Nanobody substitutions against a Bacteroidota nucleotidyltransferase domain

The target is a nucleotidyltransferase domain-containing protein from Bacteroidota, possibly a single domain of a longer chain.

Target sequence: MIELKPYHKAIQEICKSQGVKRLELFGSYARNDFKKDSDMDFLVEFDLKQSGIFDRYLALLEALEKIFRKKVDLVEISSIKNPILLKSVSQDRKTVYEA

Starting nanobody sequence: EVQLQASGGGLVQAGGSLRLSCAASGRTSDIISVAWFRQAPGKEREFVTAILWRGPITSYTDSVKGRFTISRDNAKNTVYLEMNSLKPEDTAVYYCATRVKLNGRKVSSLLAYDYWGQGTQVTVSS

Backbone model:
Amino acid sequence: MIELKPYHKAIQEICKSQGVKRLELFGSYARNDFKKDSDMDFLVEFDLKQSGIFDRYLALLEALEKIFRKKVDLVEISSIKNPILLKSVSQDRKTVYEA
Amino acid sequence: EVQLQASGGGLVQAGGSLRLSCAASGRTSDIISVAWFRQAPGKEREFVTAILWRGPITSYTDSVKGRFTISRDNAKNTVYLEMNSLKPEDTAVYYCATRVKLNGRKVSSLLAYDYWGQGTQVTVSS
């Protein structure tokens, strides 16, 4: 199981600065069945009252890759059009940040 | 490795419209975003617009907001730039580019794109 507590302050700072409402880990890292070369999968929900979501997405992605020193697959929640897929992702997710 | 093919440029009168295409091939699953840049004679290459590869989120430089629309057709791995209400100052060679990984590059670098297409000339006459 990847331990997230050492990273909590850094994650909180970037999520606050980029207007994140919710950040969740999913996929193999959330299930604790990842391999050495597995991507870390995150699902993000942004505060849409603020503009500049494109730049905020890239800033969050950059920060997460620097924090964890791993390739990150960052999925923005509105990009998931299939509700069955969204439910599947939610079954094995772990909350990392909530505003 | 990603290959990009930009097309759709041409000569148009002011107030007219053009649609550019950027077709991606190769390891397209690695693409994070696709952007359009342009370079007018004697000027530096400048950012025009970008779209995330996986979602509807876009960004536009101020001078094209409301006139240009970027879109994506996932089935064709193609990004489009619809340019309306064209002005002579939009005259430039337009380039599409992809970012596939950050690789430690900062998000504010407009030149931190990994793969570039050949340019397509857009000329807007007055």

The site includes a helical stretch from target Ile53 to Glu65, where hydrophobic and acidic side chains mix, along with strand residues Asp73 and Glu76 and helical Ser78 and Ser79. The binder, a 126-residue nanobody, approaches with its three loops, CDR1, CDR2 and CDR3. Numbering runs sequentially along each chain, not by an antibody scheme, and all substitutions are in the binder.

Every structure and outcome here is a computed prediction, plausible but untested by experiment.

Would I51Y+S59I leave the binder holding the target any differently from the starting design? Yes, it is predicted to bind more weakly. In the binder's CDR2, Ile51 originally grazes target Phe54 and Ser59 rests against it. The mutant cannot be placed reliably, so its contacts are unknown, though larger side chains may crowd that ring.

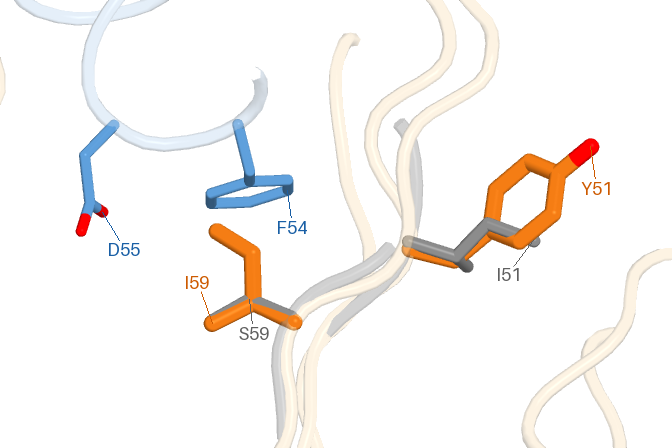
I51Y+S59I laid onto the earlier pose near target Phe54 and Asp55, with old side chains gray, new ones orange and target residues blue. The close-ups each come from a single predicted structure, whose polar contacts are dashed; the text goes by what most predictions agree on, which may be fewer bonds.

Does S59I+N103Y disrupt the starting design's association with the target? Yes, predicted association suffers. Binder Asn103, in CDR3, has no lasting contact to lose, whereas Ser59 adjoins target Phe54. Again no dependable pose emerges. The shared branched isoleucine is a suspect, although it is never tested alone.

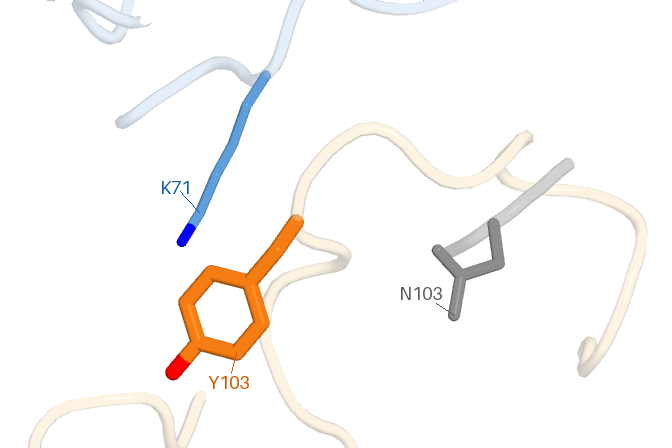
N103Y laid onto the earlier pose, with target Lys71.

Indicate whether D30T+G104I raises, lowers or preserves binding. It raises predicted binding, and this mutant becomes the best design so far. In CDR1, Thr30 gives up Asp30's faint touch on target Lys71, while in CDR3, Ile104 brushes target Glu62, which glycine did not steadily reach.

The pose also shifts. Binder Leu52 gains target Leu58, binder Ile57 trades target Ile53 for Tyr57, and binder Lys106 meets target Asp55, while binder Ile32 leaves target Leu61. The gain may come from this reseating more than from either new side chain.

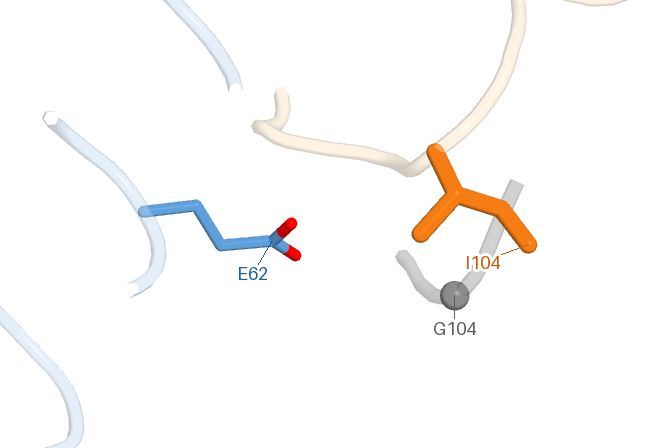
G104I beside target Glu62, with the old binder laid onto the new pose.

True or false: adding S33Y+L102Y would boost affinity. False; predicted affinity goes down. In CDR1, Tyr33 keeps serine's contact with target Phe54 and adds Leu58. In CDR3, Tyr102 keeps leucine's contacts with target Leu61 and Glu62 and hydrogen-bonds to Glu65. However, binder Arg99 loses target Leu58 and binder Val107 loses target Asp55, so the rings may make their contacts at their neighbors' expense.

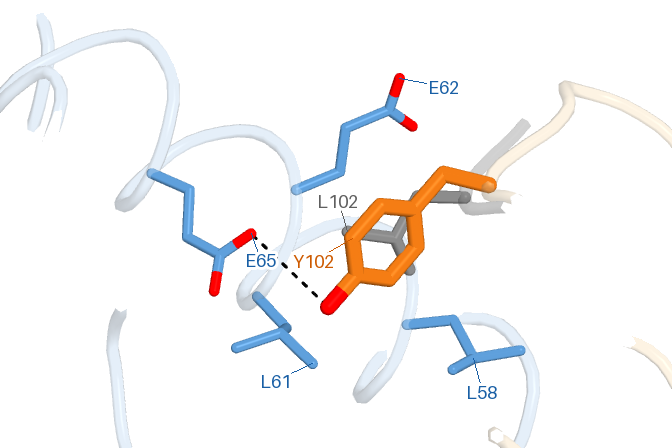
L102Y among target Leu58, Leu61, Glu62 and Glu65.

Would S33G+R99Y change how tightly the best design so far binds? Yes, it is expected to bind far more weakly. Binder Ser33 lies against target Phe54, and CDR3's Arg99 against target Leu58. The mutant has no trustworthy pose. Glycine removes a side chain and tyrosine replaces a flexible, charged one with a rigid ring; either could unsettle the fit.

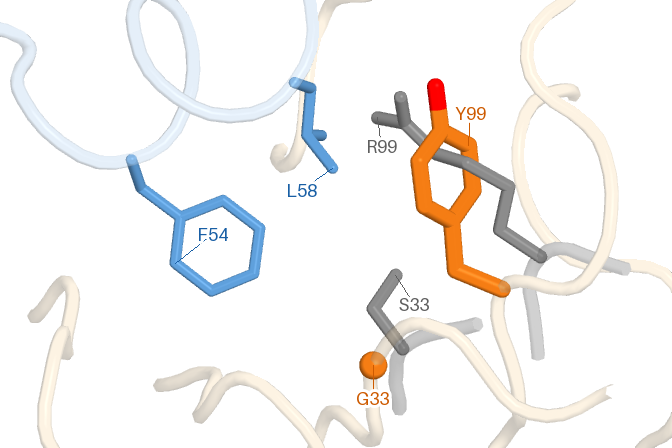
S33G+R99Y near target Phe54 and Leu58.

Does S33N+S109D disrupt association? No, the model has it promoting association, and both substitutions are carried forward. Binder Asn33 meets target Phe54 as serine did, and position 109 in CDR3 makes no steady contact before or after. Binder Ile57 regains target Ile53, while binder Arg99 loses target Leu58. These small changes do not clearly explain the gain.

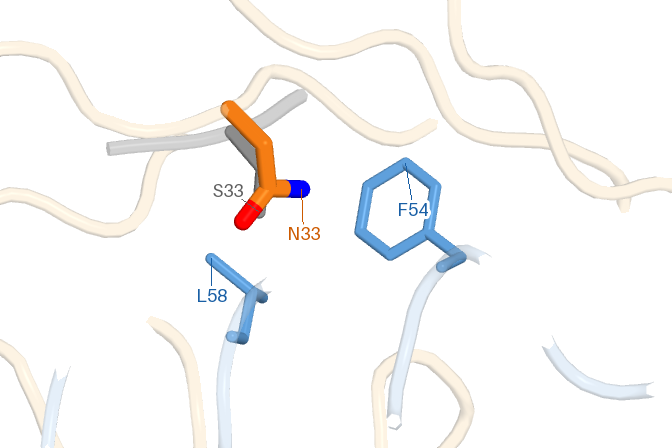
S33N beside target Phe54 and Leu58.

Indicate whether I51N+L52A raises, lowers or preserves binding. It lowers predicted binding sharply, leaving no credible pose. Binder Ile51 only skims target Phe54, but Leu52 nestles against target Phe54, Tyr57 and Leu58. Alanine probably leaves this hydrophobic patch underfilled, and a polar residue at 51 may also destabilize the loop's base.

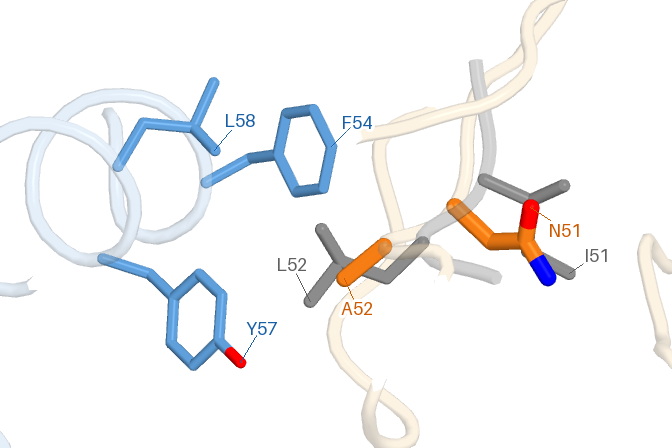
I51N+L52A near target Phe54, Tyr57 and Leu58.

True or false: T58D+S59F would strengthen binding. False; computed affinity falls steeply. Binder Thr58 lies at the fringe of target Phe54, with Ser59 directly against it, and the mutant cannot be positioned with confidence. A bulky residue at 59 again accompanies a loss, though the added negative charge could contribute.

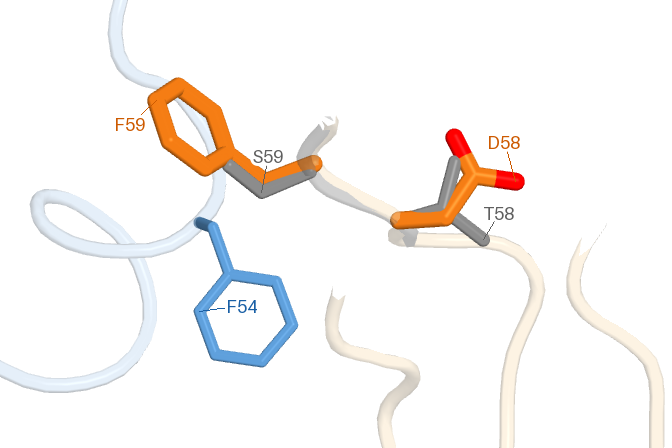
T58D+S59F laid onto the earlier pose near target Phe54.

Would L52Y+I57V make any difference to binding? Yes, binding is predicted to be much weaker, with no reliable pose. Both original binder residues touch target Phe54 and Tyr57, with Leu52 also reaching target Leu58, and Ile57 reaching target Ile53 and Glu76. Enlarging one and trimming the other plausibly spoils a close fit around the aromatic rings.

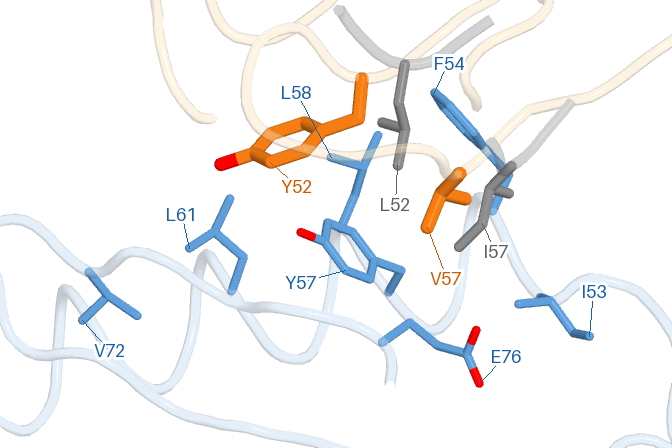
L52Y+I57V with target Ile53, Phe54, Tyr57, Leu58 and Glu76.

Does I32P+L52Y disrupt association? Yes, severely, according to the prediction. Binder Ile32 has only a glancing contact with target Leu58, while Leu52 is central, and the mutant's placement is uncertain. Proline could distort CDR1, but the recurrence of Tyr52 suggests that its ring does not fit where leucine does.

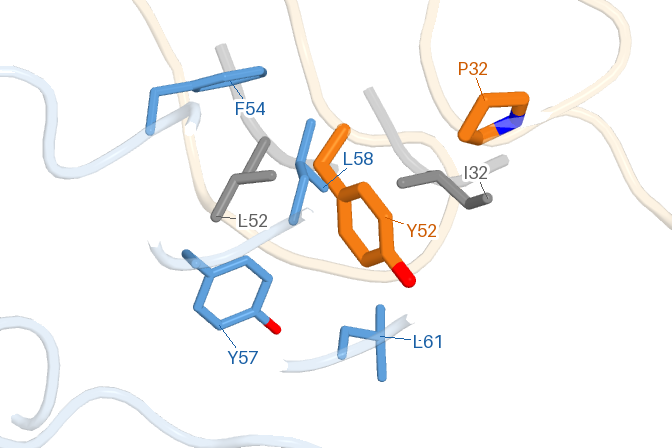
I32P+L52Y near target Phe54, Tyr57, Leu58 and Leu61.

Indicate whether I57L+L102R raises, lowers or preserves binding. It lowers modelled binding. Binder Leu57 retains target Ile53, Phe54 and Tyr57 but loses isoleucine's contact with Glu76. Binder Arg102 keeps target Glu62 and gives up Leu61. Although arginine looks suited to an acidic neighbor, no salt bridge appears to offset the lost packing.

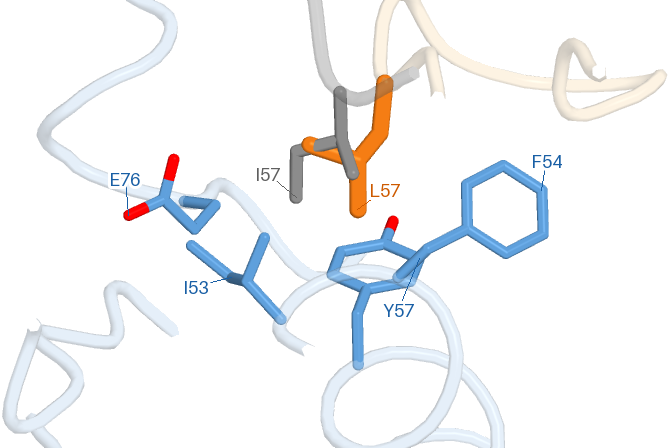
I57L among target Ile53, Phe54, Tyr57 and Glu76.

True or false: I51Y+L52Y would boost affinity. False; expected affinity drops a long way. Tyrosines replace the binder's peripheral Ile51 and the Leu52 that covers target Phe54, Tyr57 and Leu58, and no convincing pose results. Tyr52 has now fared badly with three different partners, strengthening the inference that it is too bulky.

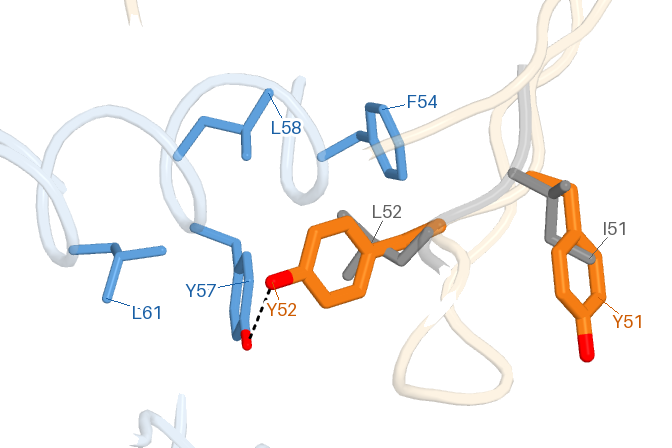
I51Y+L52Y near target Phe54, Tyr57, Leu58 and Leu61.

Would P56E+S59L bind any differently from the best design so far? Yes, more weakly in the model. In CDR2, Glu56 meets target Ser78 and Lys81 where proline met Ser79, and Leu59 stays against target Phe54. The pose shifts, giving binder Arg54 a salt bridge to target Asp73 but separating binder Val107 from target Asp55. Losing proline's rigidity or adding bulk at 59 may outweigh the bridge.

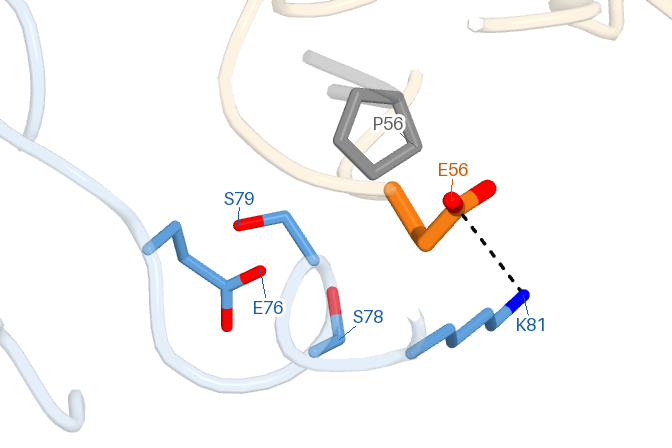
P56E near target Glu76, Ser78, Ser79 and Lys81.

Does N33F+V107W disrupt association? Yes, the predicted disruption is large. Binder Asn33 and CDR3's Val107 both touch target Phe54, and Val107 also lies against target Asp55 and hydrogen-bonds to it through the backbone. The mutant finds no dependable placement, perhaps because there is no room here for two big aromatic groups.

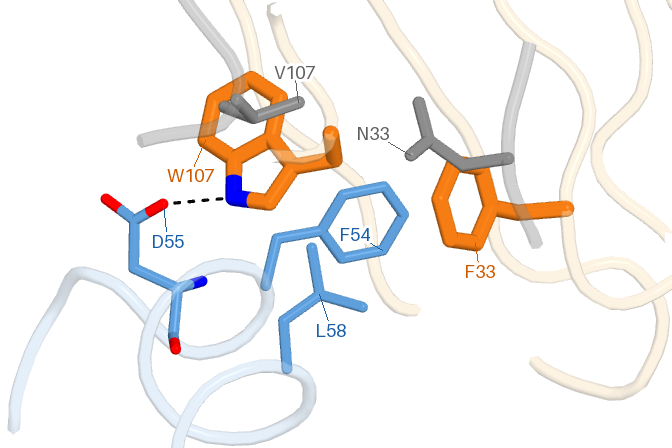
N33F+V107W near target Phe54, Asp55 and Leu58.

Indicate whether L102A+I104G raises, lowers or preserves binding. It raises predicted binding greatly, making this the best design so far. Binder Ala102 touches target Leu61 and Glu65, where leucine touched Leu61 and Glu62. Position 104 returns to glycine and lightly brushes target Leu58 and Glu62.

Elsewhere, binder Ile32 regains target Leu61, binder Arg54 forms its salt bridge with target Asp73, and binder Pro56 adds target Ser78. Binder Ile57 loses target Tyr57, and binder Val107 loses its packing against target Asp55 but keeps the hydrogen bond. A slimmer CDR3 may let all three loops settle better, though the credit belongs to the pair.

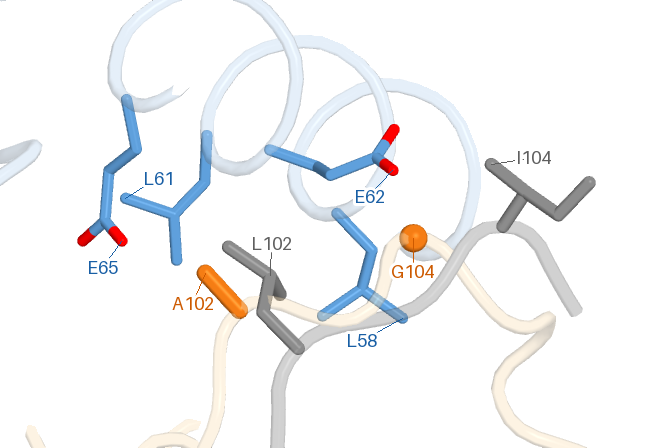
L102A+I104G beside target Leu58, Leu61, Glu62 and Glu65.

True or false: adding N33E+P56Q would increase affinity. False; predicted affinity declines. Binder Glu33 still touches target Phe54, while Gln56 keeps target Ser79 but loses proline's contact with Ser78. Binder Ala102 gains target Glu62. A charge beside a hydrophobic ring may be costly, as may a more flexible CDR2.

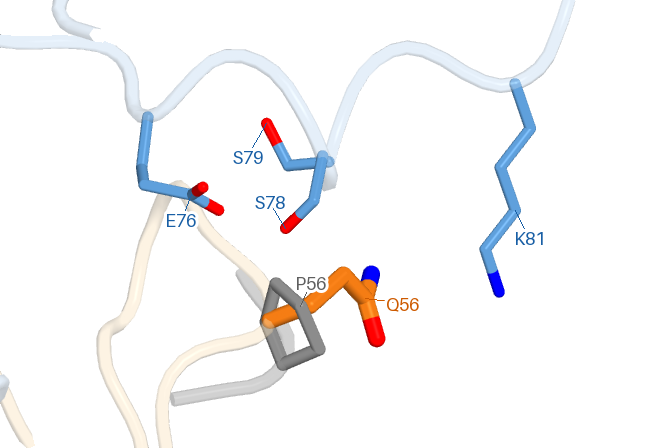
P56Q near target Glu76, Ser78, Ser79 and Lys81.

Would A102E+V107P alter binding? Yes, it is computed to be far weaker. Binder Glu102 exchanges target Leu61 and Glu65 for Leu58 and Glu62, bringing like charges close together. Binder Pro107 still touches target Phe54, but proline has no backbone NH and the hydrogen bond to target Asp55 disappears, as does binder Lys106's contact there. A new backbone hydrogen bond between binder Arg54 and target Glu76 apparently cannot compensate.

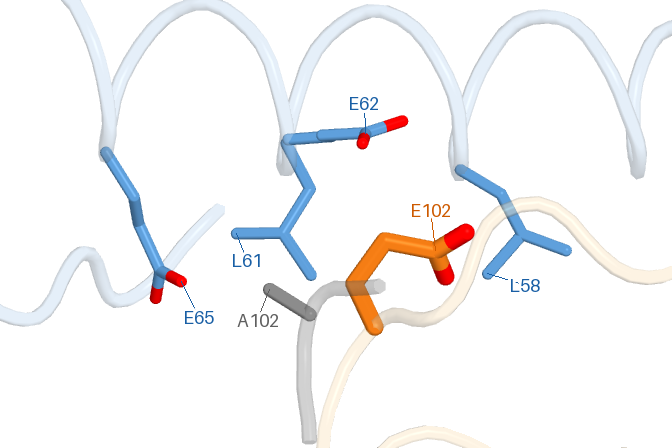
A102E among target Leu58, Leu61, Glu62 and Glu65.

Does G55D+A102I disrupt association? Yes, predicted association is much poorer. In CDR2, Gly55 only grazes target Ser79, whereas aspartate contacts and hydrogen-bonds to target Tyr57. Binder Ile102 meets target Glu62 instead of Leu61 and Glu65.

Binder Ile32 moves from target Leu61 to Leu58, binder Leu52 gains target Leu58, and binder Ile57 gains target Tyr57. However, binder Arg54 loses its bridge to target Asp73, and binder Pro56 leaves target Ser78. This largely reverses the changes seen with L102A+I104G, consistent with position 102 needing to stay small.

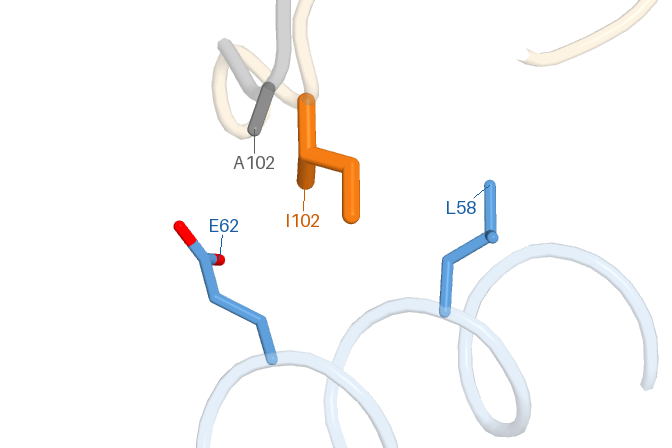
G55D+A102I, shown at position 102 near target Leu58 and Glu62, with the old binder laid onto the new pose.

Indicate whether L52G+R99W raises, lowers or preserves binding. It lowers expected binding greatly. Binder Leu52 rests against target Phe54 and Tyr57, but glycine scarcely reaches Phe54. Binder Trp99 contacts target Leu58 as arginine did. Binder Ala102 slips from target Leu61 and Glu65 to Glu62, while binder Ile57 gains target Tyr57 and binder Val107 gains target Leu58. These adjustments seem unable to replace the missing leucine.

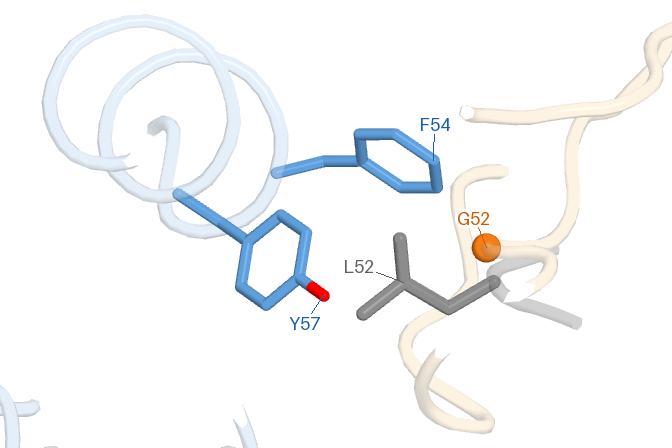
L52G beside target Phe54 and Tyr57.

The best design overall is the one reached with L102A+I104G. It differs from the start by D30T+S33N+L102A+S109D, has a confidently modelled interface, and is predicted to bind far better.

Final nanobody sequence: EVQLQASGGGLVQAGGSLRLSCAASGRTSTIINVAWFRQAPGKEREFVTAILWRGPITSYTDSVKGRFTISRDNAKNTVYLEMNSLKPEDTAVYYCATRVKANGRKVSDLLAYDYWGQGTQVTVSS

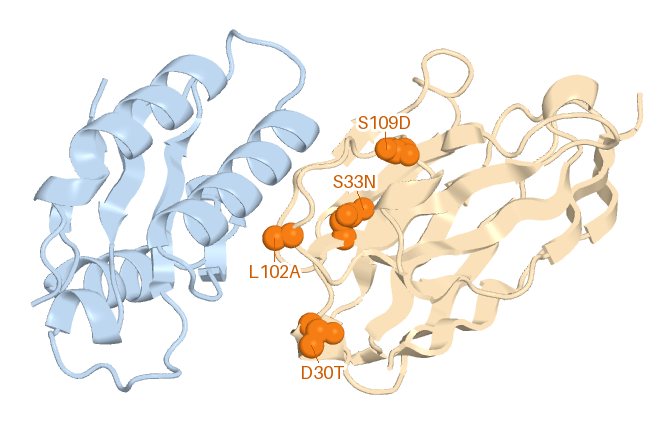
The final complex, with the target pale blue, the binder pale orange and side chains that differ from the start as orange spheres.

The predictions favor a close fit around target Phe54, which is surrounded by binder Asn33, Ala50, Leu52, Ile57, Ser59 and Val107. They favor medium-sized aliphatic side chains at 52, 57 and 107, and small, uncharged polar ones at 33 and 59. Leu52 has the strongest support, since every mutant that shrinks or enlarges it fares far worse. Because substitutions always come in pairs, each single-position preference remains an inference.

Further along the helix, the predictions favor binder Ile32 against target Leu61, Arg99 against target Leu58, and a compact CDR3 with Ala102 and Gly104. At the edges, they favor binder Pro56 beside target Ser78 and Ser79, the salt bridge from binder Arg54 to target Asp73, and binder Lys106 and the Val107 backbone engaging target Asp55.

They disfavor new aromatic bulk around target Phe54 and Leu58, a large or acidic residue at binder position 102, and proline at 107. Extra contacts, even hydrogen bonds, are not expected to help if they cost the binder this overall fit.